Engineer: The target is a phage prohead protease from Rhodococcus, possibly just one domain of it.

Target sequence: MITVVSGAPCSGKTTYVRENAGAGDIVIDFDTLAVALGSAVSHDHTPVHVDLARLARRAAIDEVLLHPDFLGDVWIVDTAPGHAALVRYAAAGARFEVCDPGRNECLARALRDGRPSWTLAEIHRWYDTHTQESA

Starting binder: GNRRYHRKRIRELSKQIKVLKKKYAKDRAAFAKEVEKAIAAGASPDQVIAMILGAQAKFEKQYNGLRPKAIDRQANRRALQ

In silico complex, binder last:
């Protein structure tokens, strides 16, 4: 089964996957891939790590969506999927989970975690582009 | 005897499961077309996600027997909360 986990930065997507994924499940997460490729940081990767992690992520997602009925569970972390991705997810029968603790909670978590200021801007953009905000 | 009746029942259930799997795949494809129509009509990504969440609830009710692993995963997920 394919599950897409979406939400603003610091909304708890990685924690949700960690808490729900079983041993041997496939997890496709951009930041995890960048770290596996040797990034020394969890979120502010070098341009080369960003480029390679994006290619690896795309290749993994493409393969999984071509074979949606394989034996294991797949978790795709996707902050803000666009229309093209959503059509592909729907065609594959993917389940959706939206992590949304609210704008202020995401901002508070980002500050506690020492995230850079552009993460705060990304949280605002996520909530500004979505029609409803949970408190 | 019992073994012959059980093997016949297993074959019949396997045939019914195959039919349901084909129906599920057809329903997923039809839903993907509805998503494409909604996007062409101006639906936002959030509106499409709401459509997917609604369809997901229906598919789980109608086809959960085809995916016992999905039911086990849902139970395990709640137990890990």
């Amino acid at each position: 089964m394919i599950t897409v986990v979406s939400g603003a930065p610091c909304s708890g997507k990685t924690t949700y996957v960690r808490e729900n994924a079983g041993a041997g499940d496939i997890v496709i997460d951009f930041d995890t891939l960048a770290v596996a490729l040797g990034s020394a940081v969890s979120h502010d990767h070098t341009p080369v790590h960003v480029d390679l992690a994006r290619l690896a992520r795309r290749a993994a997602i493409d393969e999984v969506l071509l074979h949606p009925d394989f034996l294991g569970d797949v978790w795709i972390v996707d902050t803000a999927p666009g229309h093209a991705a959503l059509v592909r997810y729907a065609a594959a029968g993917a389940r959706f989970e939206v992590c949304d603790p609210g704008r202020n909670e995401c901002l508070a978590r980002a500050l506690r975690d020492g995230r850079p200021s552009w993460t705060l801007a990304e949280i605002h953009r996520w909530y500004d582009t979505h029609t409803q905000e949970s408190a | 005897g019992n073994r012959r009746y059980h093997r016949k029942r297993i074959r019949e259930l396997s045939k019914q499961i195959k039919v349901l799997k084909k129906k599920y795949a057809k329903d997923r494809a039809a839903f993907a077309k509805e998503v494409e129509k909604a996007i062409a009509a101006g639906a936002s990504p959030d509106q499409v996600i709401a459509m997917i969440l609604g369809a997901q609830a229906k598919f789980e009710k109608q086809y959960n027997g085809l995916r016992p692993k999905a039911i086990d995963r849902q139970a395990n997920r709640r137990a890990l909360q």

Analyst: All structures and binding changes here are computational predictions, not observations.

Engineer: In the binder, Ile39 packs on target His83, Ser44 grazes it, and Lys69 brushes target Asp73. Is I39F+S44E+K69S harmful or helpful?

Analyst: Harmful, by prediction. Phe39 reaches target His83, Leu86 and Val87, but the binder shifts and its Ala43 and Pro45 lose His83. The larger ring may displace them, though the three substitutions can't be separated.

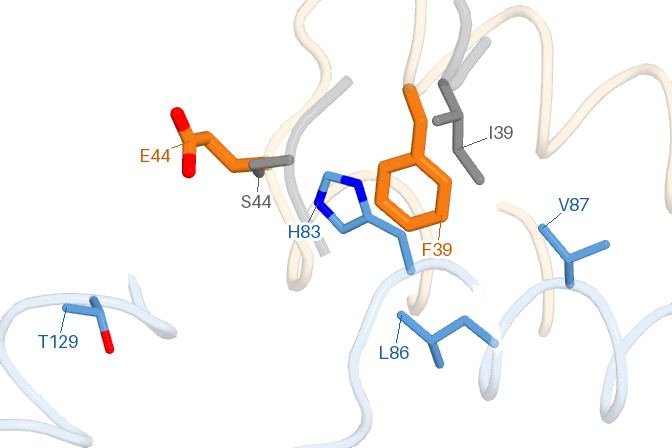
I39F and S44E near target His83, Leu86 and Val87, with old side chains gray, new ones orange and target residues blue. Dashes in these pictures mark polar contacts in a single prediction; the description keeps to bonds found in a majority of the models.

Engineer: Binder Gln56 lies against target Arg95 and hydrogen-bonds to the backbone of Phe96. Is Q56L an improvement?

Analyst: No, a large predicted step backward, with no reliable placement of the binder. Leucine's side chain cannot hydrogen-bond, which suggests that the link to this target strand matters.

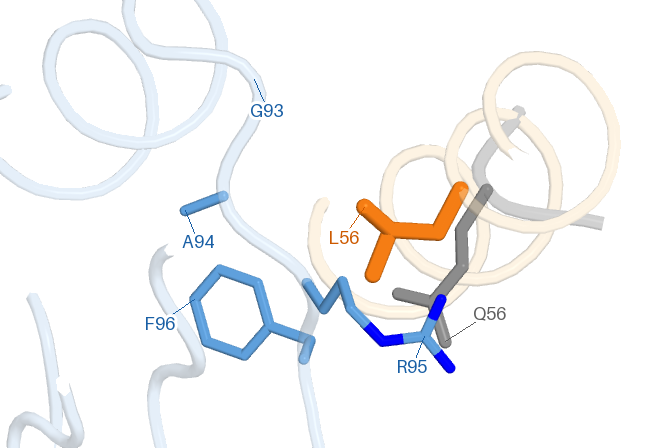
Q56L beside target Arg95 and Phe96.

Engineer: What's the likely effect of I52S+Q56H+K69R? Besides Gln56 and Lys69, it replaces binder Ile52, which rests on target Ala90 and Phe96.

Analyst: Likely a large loss. Ser52 keeps only Phe96, and His56 touches target Met1 and Arg95 without the backbone bond. The binder moves, breaking its Glu60 salt bridge to Arg95. Lost packing and lost polar links probably both contribute.

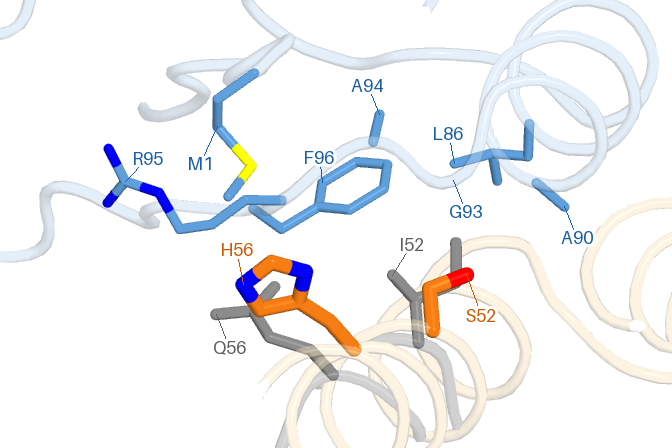
Q56H and I52S near target Met1, Ala90, Arg95 and Phe96.

Engineer: Binder Val35 sits on target Val87. Does binding survive V35A+Q56D intact?

Analyst: No, it is predicted to weaken sharply, leaving the docking uncertain. Alanine offers less nonpolar surface, and aspartate is shorter than glutamine and cannot donate a hydrogen bond, so either could be responsible.

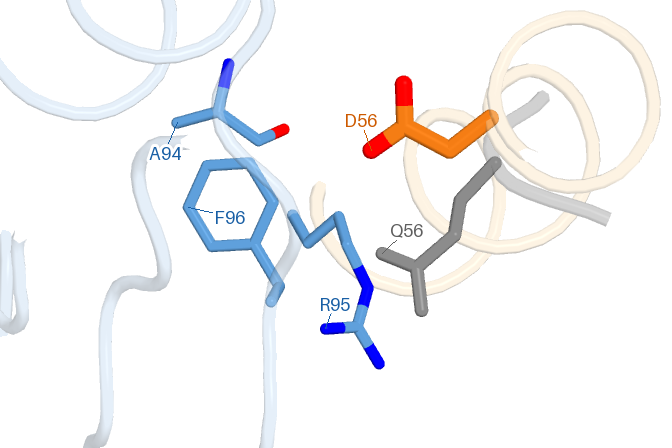
Q56D beside target Arg95 and Phe96.

Engineer: Does I39Q+Q56K+K69R help or harm, changing the binder's contacts with target His83, Arg95, Phe96 and Asp73?

Analyst: It does severe predicted harm, and no dependable arrangement emerges. Lysine would put positive charge beside Arg95, one possible cause.

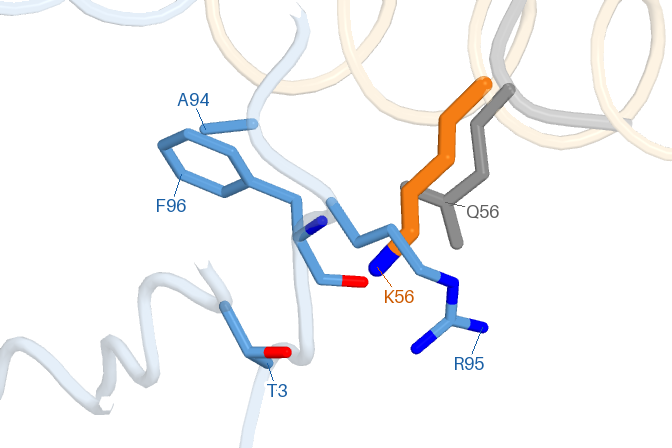
Q56K, laid onto the earlier design's pose, near target Arg95 and Phe96.

Engineer: Binder Phe31 touches target Ala90, and binder Ile49 touches Leu86 and Phe96. Does F31Y+I49V beat the baseline?

Analyst: Yes, a predicted improvement, and it becomes the baseline. Both positions keep their partners, while a shift lets binder Arg28 meet target Ala91 and Ala92 and hydrogen-bond to the Ala91 backbone. The smaller valine may permit that reseating, but neither substitution is isolated.

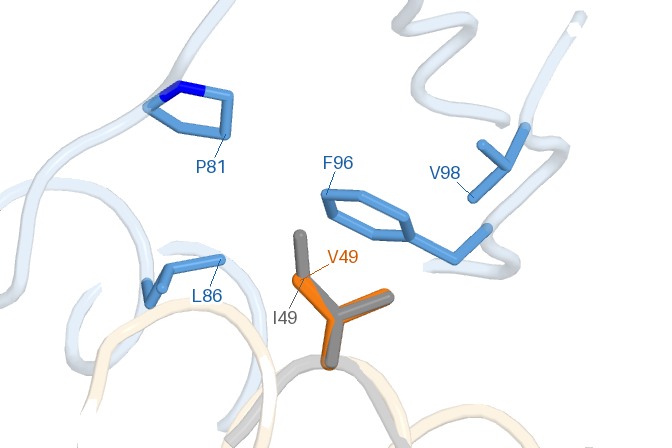
I49V near target Leu86 and Phe96.

Engineer: What should K21G+I39S do? Binder Lys21 lies against target Asp69, and Ile39 against His83.

Analyst: Likely a heavy loss, with the binder's position unresolved. Both substitutions strip away contacting side chains, and glycine may also loosen the first helix.

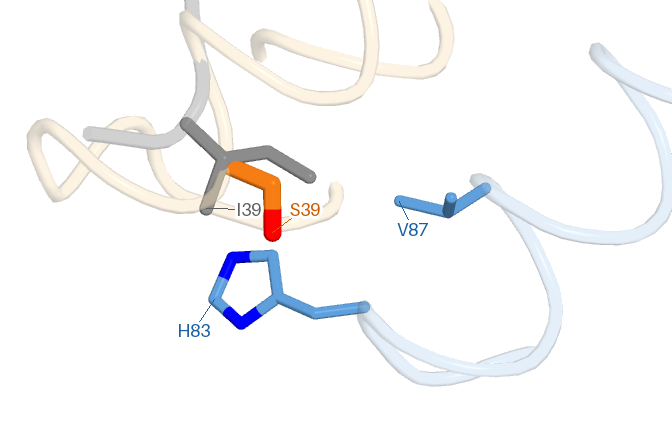
I39S near target His83 and Val87.

Engineer: Binder Ala32 contacts target Ala91. Does binding hold up under A32K?

Analyst: No, predicted binding falls steeply. Lys32 reaches target Val87 as well as Ala91, but binder Val35 loses Val87 and Ala90, and binder Asp46 loses a hydrogen bond to the target's Thr131 backbone. In this setting, the long side chain may disturb neighboring packing.

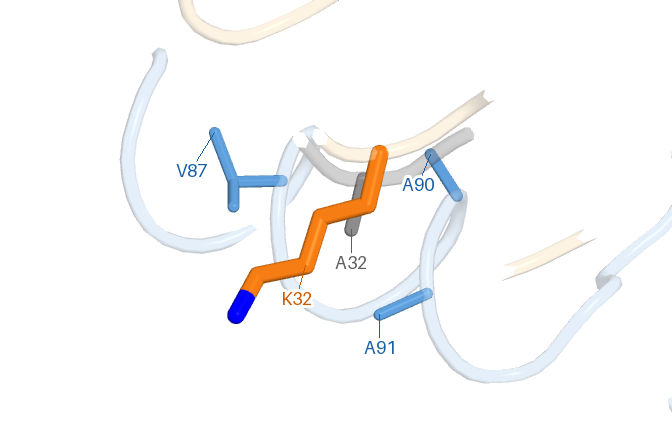
A32K beside target Val87, Ala90 and Ala91.

Engineer: Binder Glu60 touches target Met1 and pairs with Arg95, next to Gln56's backbone bond. Is Q56F+E60P helpful or harmful?

Analyst: Very harmful in the prediction, which yields no trustworthy complex. Neither side chain can supply the old polar links, and proline probably distorts the second helix.

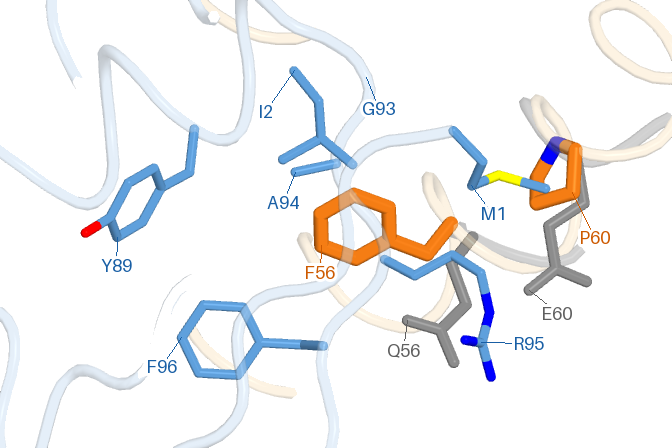
Q56F and E60P, laid onto the earlier design's pose, near target Met1, Arg95 and Phe96.

Engineer: Binder Tyr24 rests on target Asp69, and Ile52 on Phe96. Is Y24M+I52S an advance?

Analyst: No, a major predicted setback. Met24 only skims Asp69. Ser52 still touches Phe96, but binder Val49 loses target Leu86, and Arg28 loses its bond to Ala91. Serine may be too small and polar for this patch, though it never appears alone.

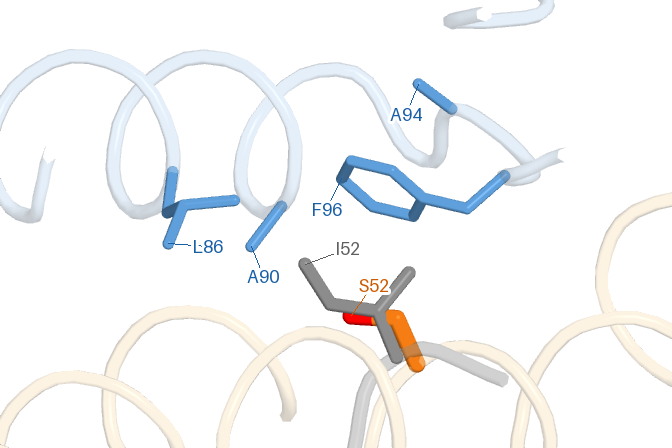
I52S near target Leu86, Ala90 and Phe96.

Engineer: Binder Leu53 packs against target Phe96, while Leu66 hardly reaches Asp69. What's expected from L53F+L66A?

Analyst: Likely much weaker binding, without a credible pose. The ring may crowd Phe96, or alanine may weaken the binder's own packing.

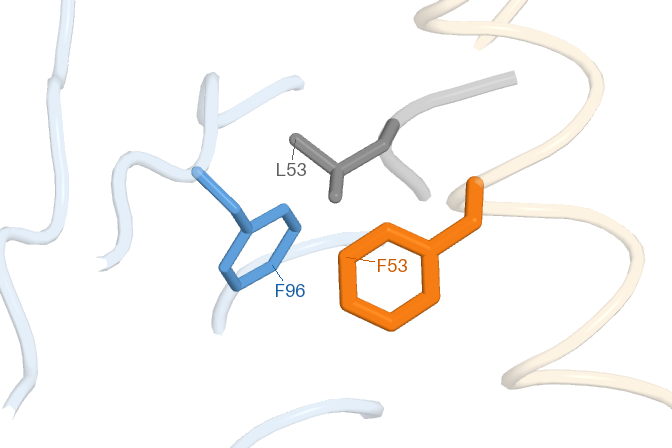
L53F beside target Phe96.

Engineer: Does binding withstand L53F+Q56W, replacing both of those Phe96 partners?

Analyst: No, it drops sharply in the model, and placement is again uncertain. Two bulky rings may not fit against the strand, and glutamine's amide is gone.

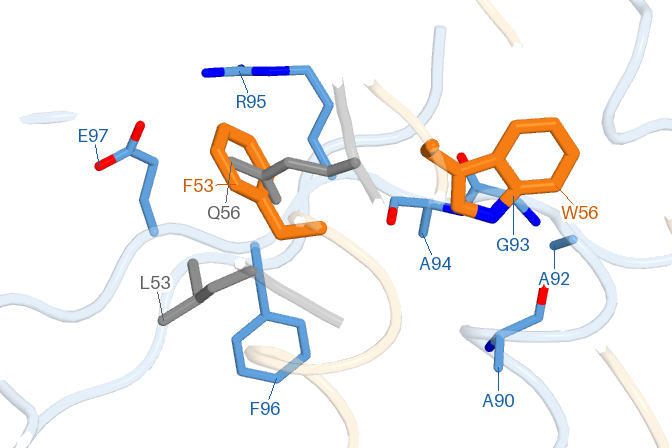
Q56W and L53F, laid onto the earlier design's pose, near target Arg95 and Phe96.

Engineer: Binder Tyr63 touches target Met1 and hydrogen-bonds to the backbones of Met1 and Phe70. Does Y63F hurt or help?

Analyst: It is predicted to help, and is carried forward. Phe63 packs against target Met1, Asp69, Phe70 and Leu71, and binder Lys21 gains a salt bridge to Asp69. Without the hydroxyl, the ring apparently settles into packing worth more than those hydrogen bonds.

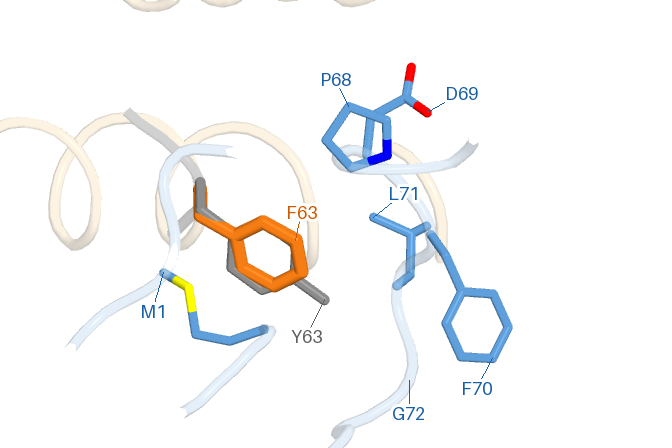
Y63F among target Met1, Asp69, Phe70 and Leu71.

Engineer: Binder Arg67 touches target Leu71, bonds to its backbone and forms a salt bridge with Asp73. Does F63H+R67L improve on the baseline, changing that residue and the new ring?

Analyst: No, it's a big predicted step back. His63 makes no lasting contact, Leu67 ends up at target Arg95, and binder Lys21 and Tyr24 leave Asp69. The binder seems to lose its hold on this loop.

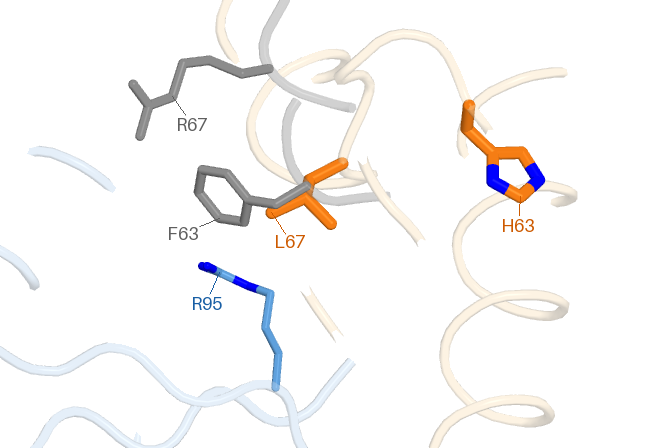
F63H and R67L near target Arg95, with the old binder laid onto the new pose.

Engineer: Binder Ala43 makes a backbone hydrogen bond to target His83, and Pro45 leans on that histidine. What's the likely effect of A43L+P45E+R67Y?

Analyst: Likely a large loss. Leu43 keeps the bond and Glu45 contacts target Gly82, His83 and Leu86, but Tyr67 has no stable partner and the binder shifts. Extra contacts at one end apparently cannot offset losing arginine's links at the other.

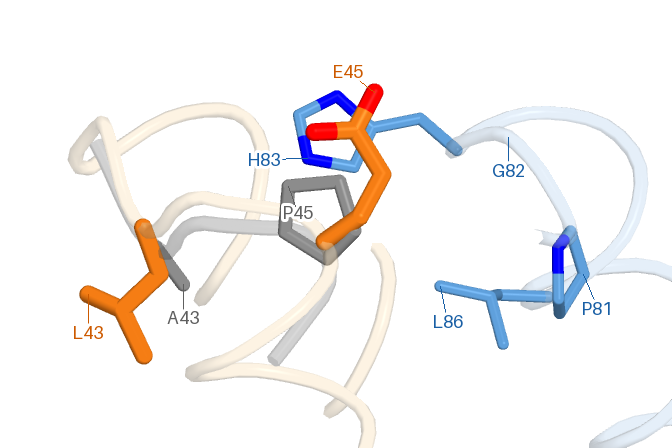
P45E and A43L near target Gly82, His83 and Leu86.

Engineer: Binder Asp46 touches target His130. Does binding survive D46E+R67I, which also replaces the arginine at Leu71 and Asp73?

Analyst: No, it weakens greatly by prediction. Glu46 adds target Thr129, but Ile67 holds nothing steadily, and binder Lys21 and Tyr24 again leave Asp69. Losing arginine is the recurring suspect, although always alongside other substitutions.

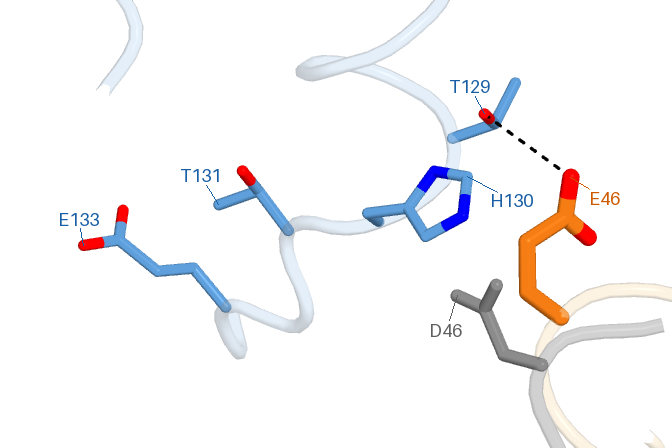
D46E near target Thr129 and His130.

Engineer: Binder Tyr31, Ala32 and Leu53 contact target Ala90, Ala91 and Phe96, respectively. Is Y31F+A32K+L53Q harmful or helpful?

Analyst: Helpful, as modelled, and all three are kept. Phe31 stays on Ala90, Lys32 spans target Val87 and Ala91, and binder Ile52 regains Ala90. Gln53 still packs on Phe96 and adds a hydrogen bond to its backbone. That bond is a plausible reason, but it isn't isolated. Since A32K alone fared badly earlier, its effect may depend on its surroundings, or the other substitutions may outweigh it.

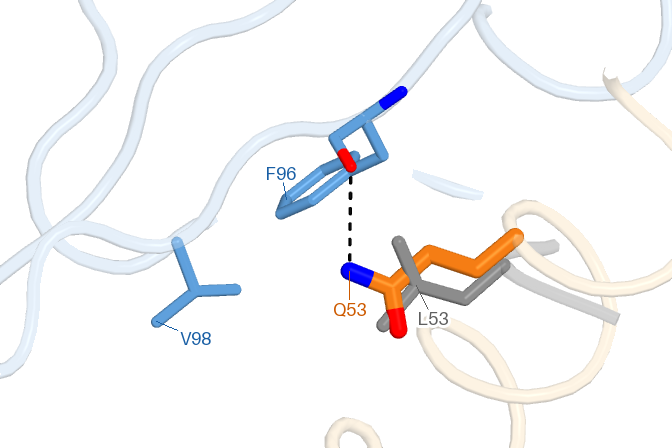
L53Q beside target Phe96 and Val98.

Engineer: Which design is best overall?

Analyst: That last variant, with a confidently modelled interface and far better predicted binding than the start. Its net changes are A32K+I49V+L53Q+Y63F.

Final binder: GNRRYHRKRIRELSKQIKVLKKKYAKDRAAFKKEVEKAIAAGASPDQVVAMIQGAQAKFEKQFNGLRPKAIDRQANRRALQ

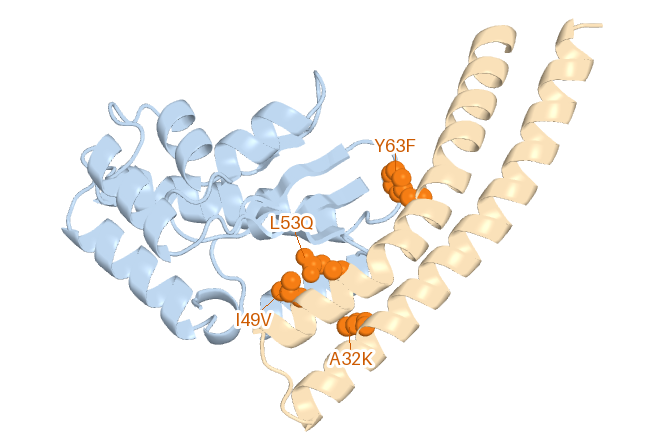
The final complex, with the target pale blue, the binder pale orange and side chains differing from the start as orange spheres.

Engineer: What does this target want from a binder?

Analyst: The predictions favor hydrogen bonds to the target's Phe96 backbone, from glutamine at binder position 56 and probably 53, with Glu60 pairing with target Arg95. Beside these, they favor moderately sized nonpolar residues, binder Val35, Ile39, Val49 and Ile52, covering target His83, Leu86, Ala90 and Phe96.

At the target loop around Phe70, they favor phenylalanine at binder position 63 and arginine at 67, which reaches Leu71 and Asp73. Binder Lys21 and Tyr24 hold target Asp69, while Arg28 bonds to the Ala91 backbone.

They argue against replacing Gln56 and, less directly, against removing Arg67, putting serine at 52 or adding a ring at 53. Extra contacts at one position are a poor guide when the rest of the binder loses its grip.